Editing a minibinder against inosine-5'-monophosphate dehydrogenase

The target is inosine-5'-monophosphate dehydrogenase from Picrophilus torridus.

Target sequence: MVLYAEDIMHRDNRVYDPDTDCLTASKIMSDERHGYIIIGKNGKPEGIITEWDLINKVLARNINPEGIKLKDIMSTNLISVSSKTPMDRIADIMAINGIRRLLVIENGKFLGVITSRDILRFFHDYVKDVVDIASKFGIR

Starting binder sequence: QKKKLIEYYLRRAENVAKNFKKDPELGKKLQSIVKKIKNGDYEAAFELYDIAEEYDDDDDDDDDDDDDDEKYIEIMRLLLYVFMVLIVLFNQ

Predicted structure:
């Protein structure tokens, strides 16, 4: 069995307007319980901002979040993989770049986001299957 | 072959656990988990999952400490090496 990016990604291709202010962005993150949002136009990602970015770049600097747009503080160095990128390669990319989130882009189309939590969920399910098999063999 | 892949990923997992400087007590626990898995105690992988989940602040946890992020990244590397060991062993 091989797990690919398309098997583990969260299929949410929403992008938010770069002219959105940071207060609005914080409400979106709070309402959707996401620690990040993807920024761009016409479905095309141009940047990412995290809750840490809002804390570090706005709140900790005593800047009014209504007065700052996402395009002014977003990260534009987006890291992406194709839908057929295998999971161990995804893990290496996350570790090498020190990131918890990857974009999945196929033929120029934004398909979704892979988070380390998605990988963790798949690990748990696989271990459960392994333990169930080993328990049957070893106990019965 | 499969034996060589298992040894490779086990060695990578052992190295991550041994070099876990940020929290020496956690590092000792991680080393114990890897040793248990190496010896066929696959339930120890749930202990690794529980540790990784404790540092996962992606949803409801607002604590974005940089030290916890570095711990989490290293724990996730360890977790993924263990995941690869289990896949090679059980996905025949």
């Amino acid at each position: 069995m091989v797990l690919y990016a398309e098997d583990i990604m969260h299929r949410d291709n929403r992008v938010y307007d770069p002219d959105t202010d940071c207060l609005t962005a914080s409400k979106i993150m709070s309402d959707e319980r996401h620690g990040y949002i993807i920024i761009g136009k016409n479905g095309k990602p141009e940047g990412i901002i995290t809750e840490w970015d809002l804390i570090n770049k706005v709140l900790a600097r005593n800047i009014n979040p209504e007065g700052i747009k996402l395009k002014d503080i977003m990260s534009t160095n987006l890291i992406s993989v194709s839908s057929k990128t295998p999971m161990d390669r995804i893990a290496d990319i996350m570790a090498i770049n020190g990131i918890r989130r990857l974009l999945v882009i196929e033929n120029g189309k934004f398909l979704g986001v892979i988070t380390s939590r998605d990988i963790l969920r798949f690990f748990h399910d696989y271990v459960k299957d392994v333990v169930d098999i080993a328990s049957k063999f070893g106990i019965r | 072959q499969k034996k060589k892949l298992i040894e490779y990923y086990l060695r990578r997992a052992e190295n991550v656990a041994k070099n876990f400087k940020k929290d020496p007590e956690l590092g000792k626990k991680l080393q114990s988990i890897v040793k248990k898995i190496k010896n066929g105690d696959y339930e120890a992988a749930f202990e690794l999952y529980d540790i990784a989940e404790e540092y996962d602040d992606d949803d409801d946890d607002d604590d974005d400490d940089d030290d916890d992020d570095e711990k989490y990244i290293e724990i996730m590397r360890l977790l993924l090496y263990v995941f690869m060991v289990l896949i090679v062993l059980f996905n025949q």

All structures and binding effects described here are computed predictions, and none has been measured.

Each round edits the best design so far, called the parent. What happens when the starting binder receives p.Asp62Arg in a loop and p.Tyr72Leu in helix 4? The pair is predicted to weaken binding. Binder Tyr72 lay against target Arg100 and Ser116 and hydrogen-bonded to the serine. Leucine, lacking a hydroxyl, keeps only Arg100, while the new Arg62 merely grazes target Trp52. The lost hydrogen bond may matter, but other contacts shift too, and neither edit is tested alone.

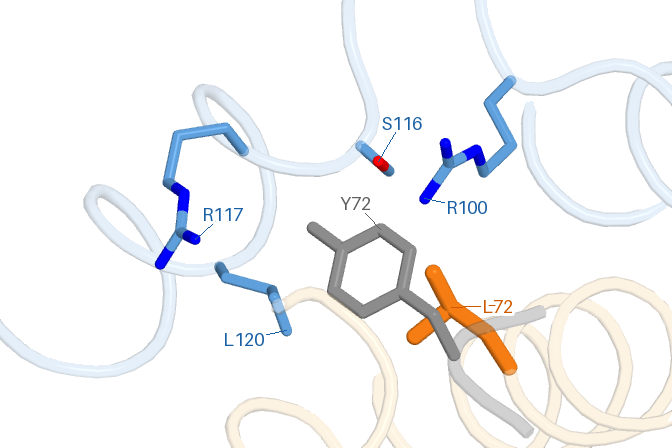
The site of p.Tyr72Leu with target Arg100, Ser116, Arg117 and Leu120; close-ups show the old side chain in gray, the new one in orange and target residues in blue. Each close-up shows one of several predicted models, with close polar atoms joined by dashes; the text goes by what most predictions agree on, which may be fewer bonds.

How does p.Tyr49His fare in helix 3? Predicted binding is about the same, so the parent stays. Histidine rests against target Leu120, Phe123 and His124 just as tyrosine did, suggesting that a smaller ring can cover this patch.

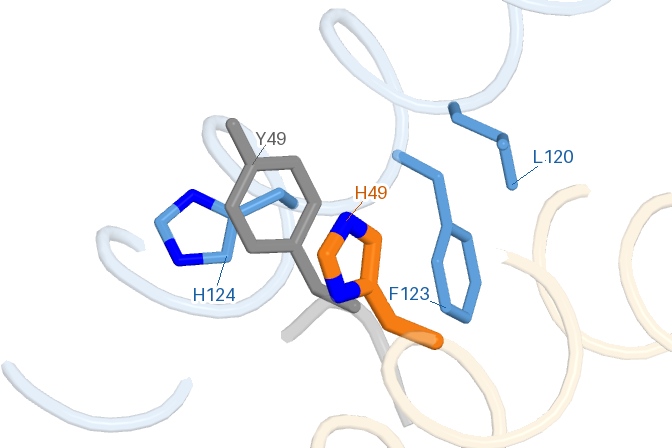
The edit p.Tyr49His beside target Leu120, Phe123 and His124.

What about p.Glu43Ser, in the same helix? The predicted effect is neutral, and the edit is left behind. Glutamate leaned on target Val131, whereas the shorter serine only brushes it. Valine offers no partner for a charge, and this contact seems to contribute little.

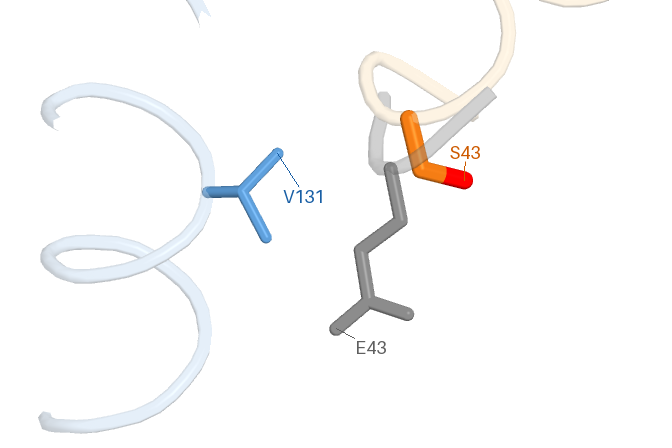
The edit p.Glu43Ser beside target Val131.

What does p.Leu48Phe do, also in helix 3? This variant is expected to be a weaker binder. Leucine had only a glancing contact with target Phe123, and phenylalanine settles against it. Pairing aromatic rings is often favorable, so the contacts do not explain the loss.

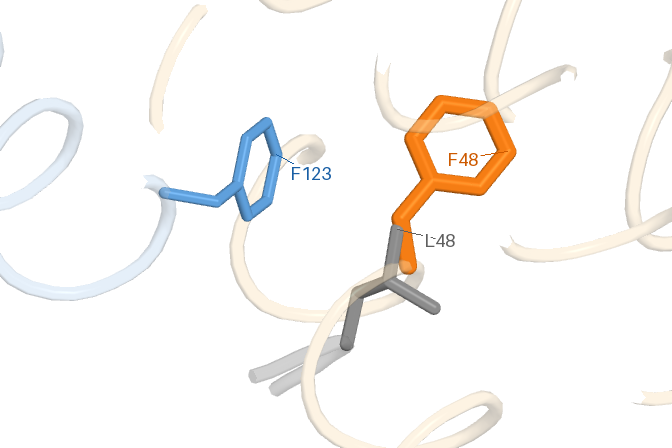
The edit p.Leu48Phe beside target Phe123.

Does p.Ile87Val in helix 4 make a difference? Predicted binding hardly changes, and the starting design remains the parent. Valine keeps isoleucine's contact with target Tyr126 and adds target Leu3, so either branched hydrophobic residue appears to fit. Polar links from binder Arg12 and Tyr81 to target Asp92 also form, without a net benefit.

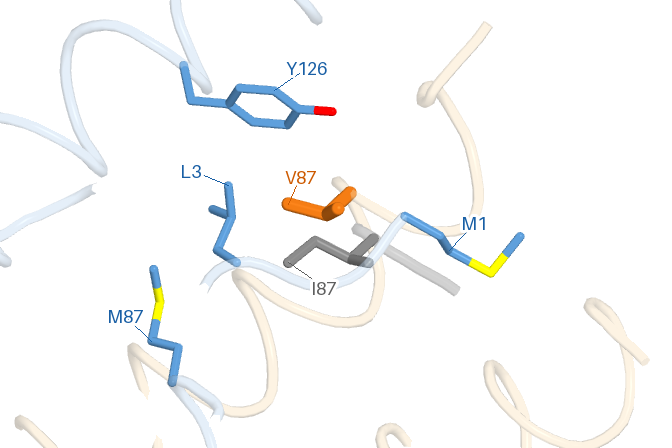
The edit p.Ile87Val among target Met1, Leu3, Met87 and Tyr126.

What follows from p.Ala45Gly in helix 3 together with p.Val82Met in helix 4? They are predicted to strengthen binding, and both pass into the new parent. Both positions actually withdraw: Gly45 only skims target Phe123 and Val127, where alanine sat snugly, and Met82 gives up valine's contact with Phe123. Meanwhile binder Leu48 closes on Phe123 and binder Tyr42 reaches target Ala134. The helices may settle better against the target, though neither edit can be credited separately.

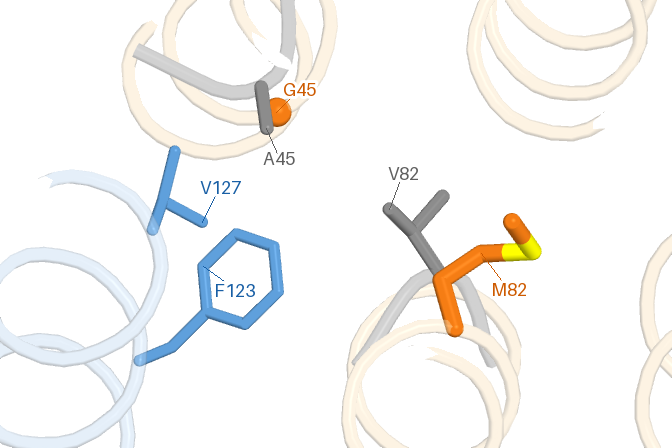
The edits p.Ala45Gly and p.Val82Met with target Phe123 and Val127.

How does this parent respond to p.Asp60Tyr in the loop between helices 3 and 4? The predicted effect is negligible, and the edit is not kept. Aspartate formed a salt bridge with target Arg101, whereas tyrosine lies against target Trp52. An aromatic contact may roughly repay the lost charge pair.

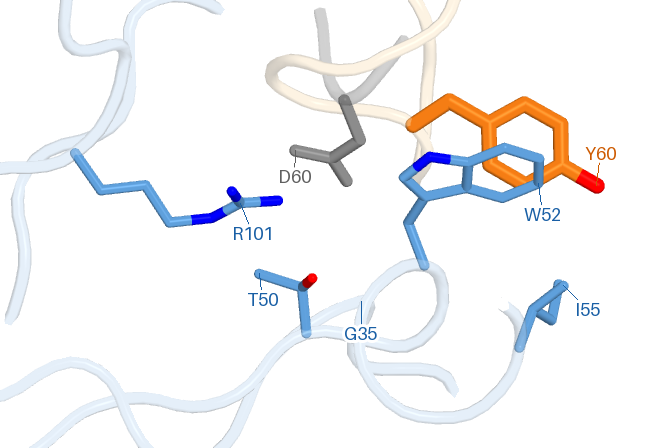
The edit p.Asp60Tyr with target Gly35, Thr50, Trp52, Ile55 and Arg101.

What comes of p.Leu89Phe and p.Phe90Leu at the end of helix 4? Together they are predicted to weaken binding greatly. In the parent, Phe90 covers target Val130 and Ile133, while Leu89 has no consistent partner. The variant cannot be placed reliably on the target, so there are no new contacts to interpret.

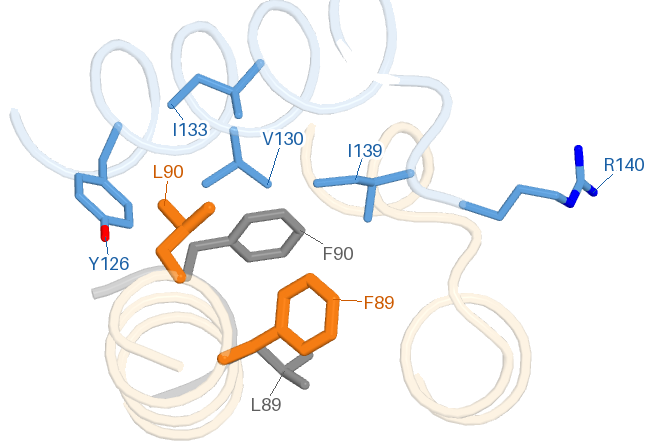
The edits p.Leu89Phe and p.Phe90Leu with target Tyr126, Val130, Ile133, Ile139 and Arg140.

And if p.Phe90Leu is paired with p.Leu86Phe instead? Binding is expected to match the parent's, and the parent stays. Position 86 trades target Tyr126 for Phe123 and Val127 while keeping Val130. Leu90 leaves Ile133 and meets Tyr126, Asp129 and Val130, and salt bridges from binder Asp56 to target Arg117 and binder Asp69 to target Arg100 disappear. Leucine at 90 can therefore be tolerated. That casts suspicion on Phe89 in the previous round, although Phe86 could be compensating here.

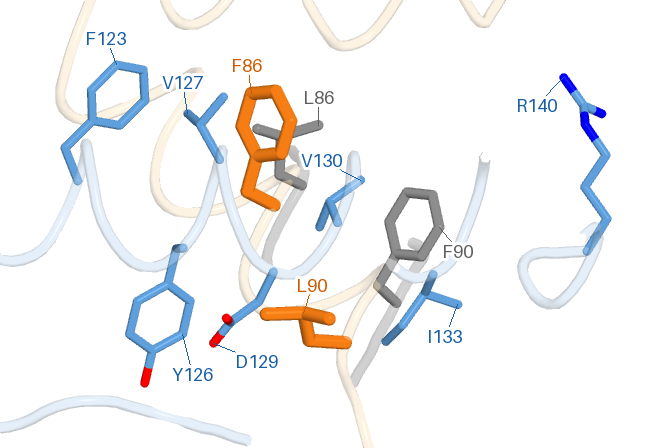
The edits p.Leu86Phe and p.Phe90Leu with target Phe123, Tyr126, Val127, Asp129, Val130, Ile133 and Arg140.

What do p.Gly45Met and p.Glu53Ile do to helix 3? The predicted effect is strongly negative. Methionine reaches target Val131 in place of glycine's light contact with Phe123 and Val127. Glu53 grazed target Arg117 and Leu120, and isoleucine grazes only Leu120. Nearby, binder Tyr42, Phe46 and Leu48 lose target Val130, His124 and Phe123, respectively. Bulk at 45 may prop the helix away, though removing an acid near Arg117 could also contribute.

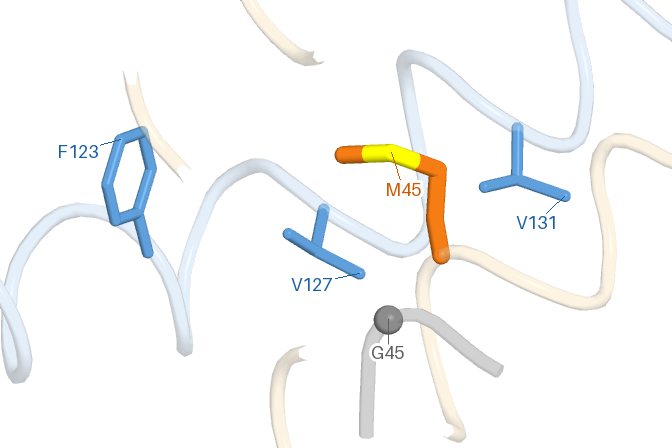
The edit p.Gly45Met with target Phe123, Val127 and Val131.

How do p.Asp56Pro in helix 3 and p.Phe83Lys in helix 4 fare? The result is expected to be a weaker binder, and it sits in a different pose. Asp56 made salt bridges with target Arg100 and Arg117 and a hydrogen bond with Ser116; uncharged proline only brushes His124. Phe83 nestled among target Met87, Phe122, Phe123 and Tyr126, while lysine pairs with Asp129 and lies along Val130 and Ile133. A charge suits that hydrophobic pocket poorly and proline disrupts helices, so either edit could explain the shift.

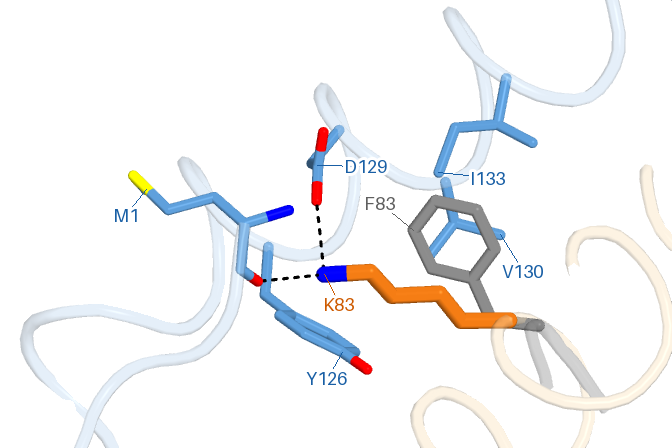
The edit p.Phe83Lys with target Met1, Tyr126, Asp129, Val130 and Ile133, with the old binder overlaid on the new pose.

What is the effect of p.Phe46Val in helix 3 with p.Ile87Phe in helix 4? Predicted binding is much weaker. The parent's Phe46 spans target His124, Val127, Lys128 and Val131, and its Ile87 fits against target Leu3 and Tyr126. No trustworthy arrangement emerges for the variant. Valine may be too small for the first site or phenylalanine too large for the second, but this round cannot tell which.

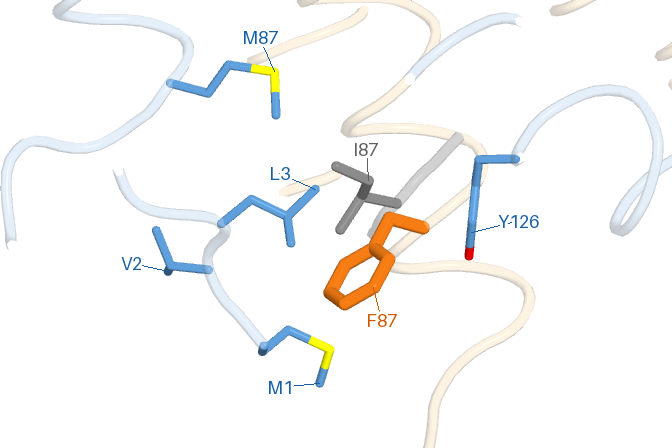
The edit p.Ile87Phe with target Met1, Val2, Leu3, Met87 and Tyr126.

Where do p.Asp58Gly in the loop and p.Ile73Leu in helix 4 lead? The predicted effect is positive, and this design becomes the parent. Leucine keeps isoleucine's contacts with target Ala95 and Gly98 and extends to Met94. Gly58 just brushes target Arg117, where aspartate had no stable contact. Binder Arg77 also settles against target Ala91 and Ala95, and binder Arg12 pairs with target Asp92. Leucine's shape may suit this surface better, or glycine may relax the loop; the two effects are not separated.

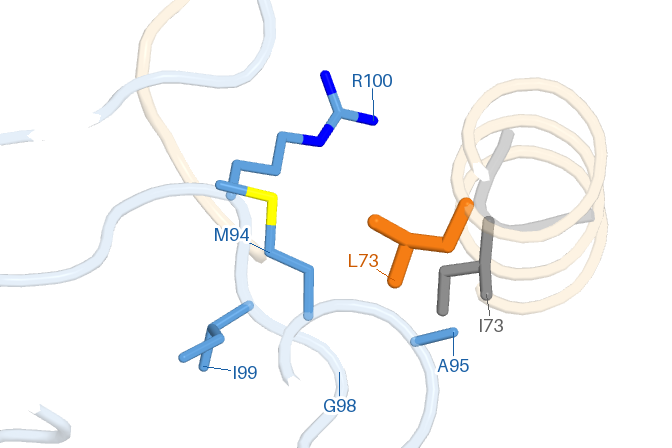
The edit p.Ile73Leu with target Met94, Ala95, Gly98, Ile99 and Arg100.

How does p.Asp60Tyr behave in this new background? Predicted binding is again essentially unchanged, and aspartate stays. This time Asp60 has no lasting partner, and tyrosine only skims target Glu51, Trp52 and Ile55. Both rounds suggest that this loop position has little influence.

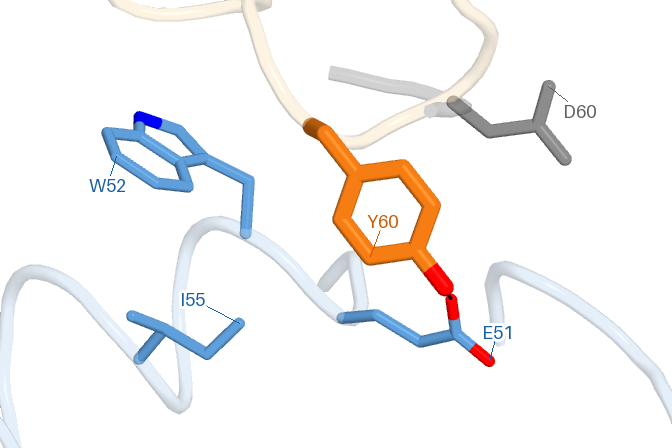
The edit p.Asp60Tyr with target Glu51, Trp52 and Ile55, with the old binder overlaid on the new pose.

What happens with p.Arg77Ile and p.Phe90Gln, both in helix 4? They are predicted to weaken binding sharply. Arg77 lay across target Ala91 and Ala95 and formed a salt bridge with Asp92; isoleucine keeps only Ala95. Binder Arg12 and Tyr81 also lose Asp92, and binder Tyr9 loses target Asp88. Polar Gln90 makes only faint contacts around target Val130 and Ile133, which phenylalanine covered. A polar network and a hydrophobic contact thus suffer together.

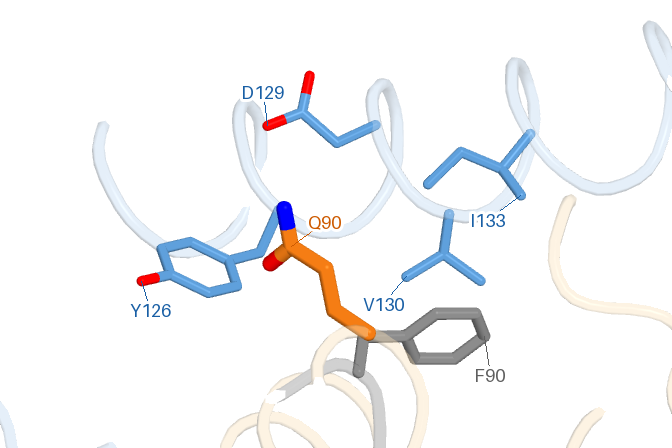
The edit p.Phe90Gln with target Tyr126, Asp129, Val130 and Ile133.

What does p.Arg77His do alone? Its predicted effect is negative. Histidine, shorter and mostly uncharged, likewise keeps target Ala95 but loses Ala91 and the salt bridge with Asp92. Binder Arg12 and Tyr9 again lose their target aspartates. This single edit supports a role for arginine's reach and charge, and hints that position 77 explains some of the previous round's loss.

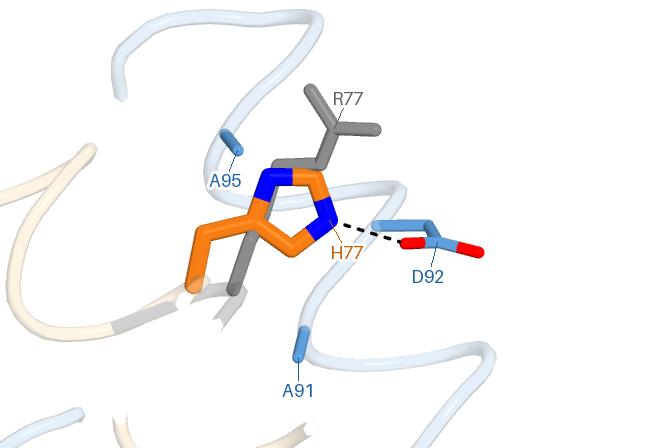
The edit p.Arg77His with target Ala91, Asp92 and Ala95.

How does p.Leu80Ala fare, in the middle of helix 4? It is predicted to strengthen binding and is kept. Leucine pressed against target Met87, Ala91 and Ile119, whereas alanine only lightly meets Met87, Asp88 and Ala91. Its binder neighbors gain contacts: Arg77 and Tyr81 lie against target Asp92, and Met84 against target Met87. Although binder Asp56 loses target Leu120 and Arg77 loses Ala91, the smaller side chain plausibly lets this stretch of helix sit closer.

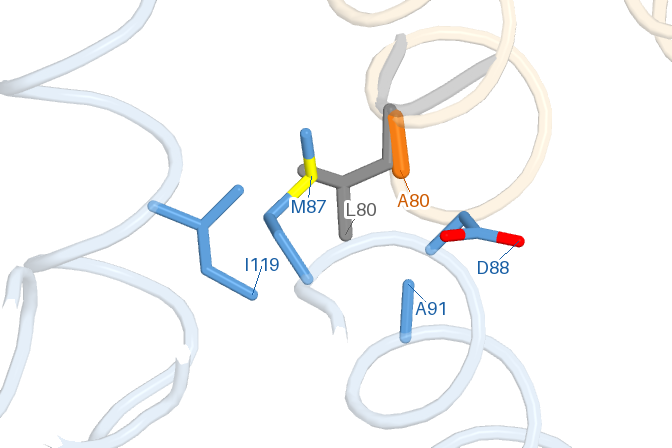
The edit p.Leu80Ala with target Met87, Asp88, Ala91 and Ile119.

That design is the best overall, carrying p.Ala45Gly, p.Asp58Gly, p.Ile73Leu, p.Leu80Ala and p.Val82Met. It is expected to be a much stronger binder than the starting design, and its interface is predicted with confidence.

Final binder sequence: QKKKLIEYYLRRAENVAKNFKKDPELGKKLQSIVKKIKNGDYEAGFELYDIAEEYDDGDDDDDDDDDDDEKYLEIMRLLAYMFMVLIVLFNQ

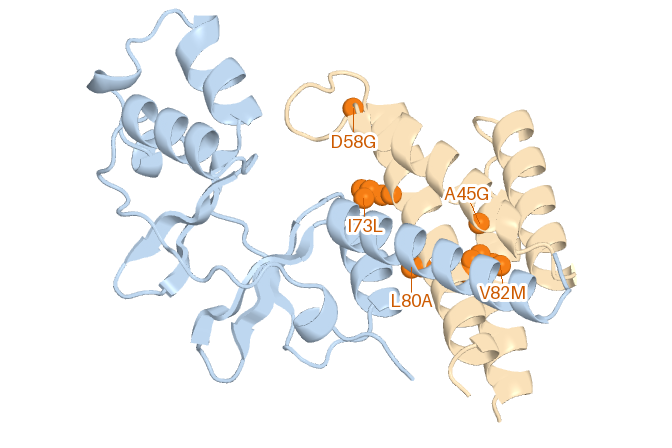
The whole final complex, with the target in pale blue, the binder in pale orange and side chains that differ from the start as orange spheres.

The predictions favor a binder whose helices 3 and 4 cover the target's hydrophobic surface from Ile119 to Ala134. In the best model, binder Phe83 fills the pocket by target Met87, Phe122, Phe123 and Tyr126, Phe46 lies over Val127 and Val131, and Phe90 covers Val130 and Ile133. Binder Leu73 meets target Met94 and Ala95, and Met76 meets Ile119 and Leu120. Binder position 49 accepts tyrosine or histidine, position 87 accepts isoleucine or valine, and positions 43 and 60 appear forgiving.

Around this core, the predictions favor complementary polar groups: acidic binder Asp56 and Asp69 facing target Arg100 and Arg117, Tyr72 bonding to target Ser116, and Arg77 and Tyr81 engaging target Asp92. They also favor small side chains at binder position 80 and probably 45. They argue against phenylalanine at 48 and against giving up Arg77. On the less certain evidence of paired edits, it is also best to avoid bulk at 45, 87 or 89, a small residue at 46, proline at 56, leucine at 72, and charged or polar residues at 83 or 90.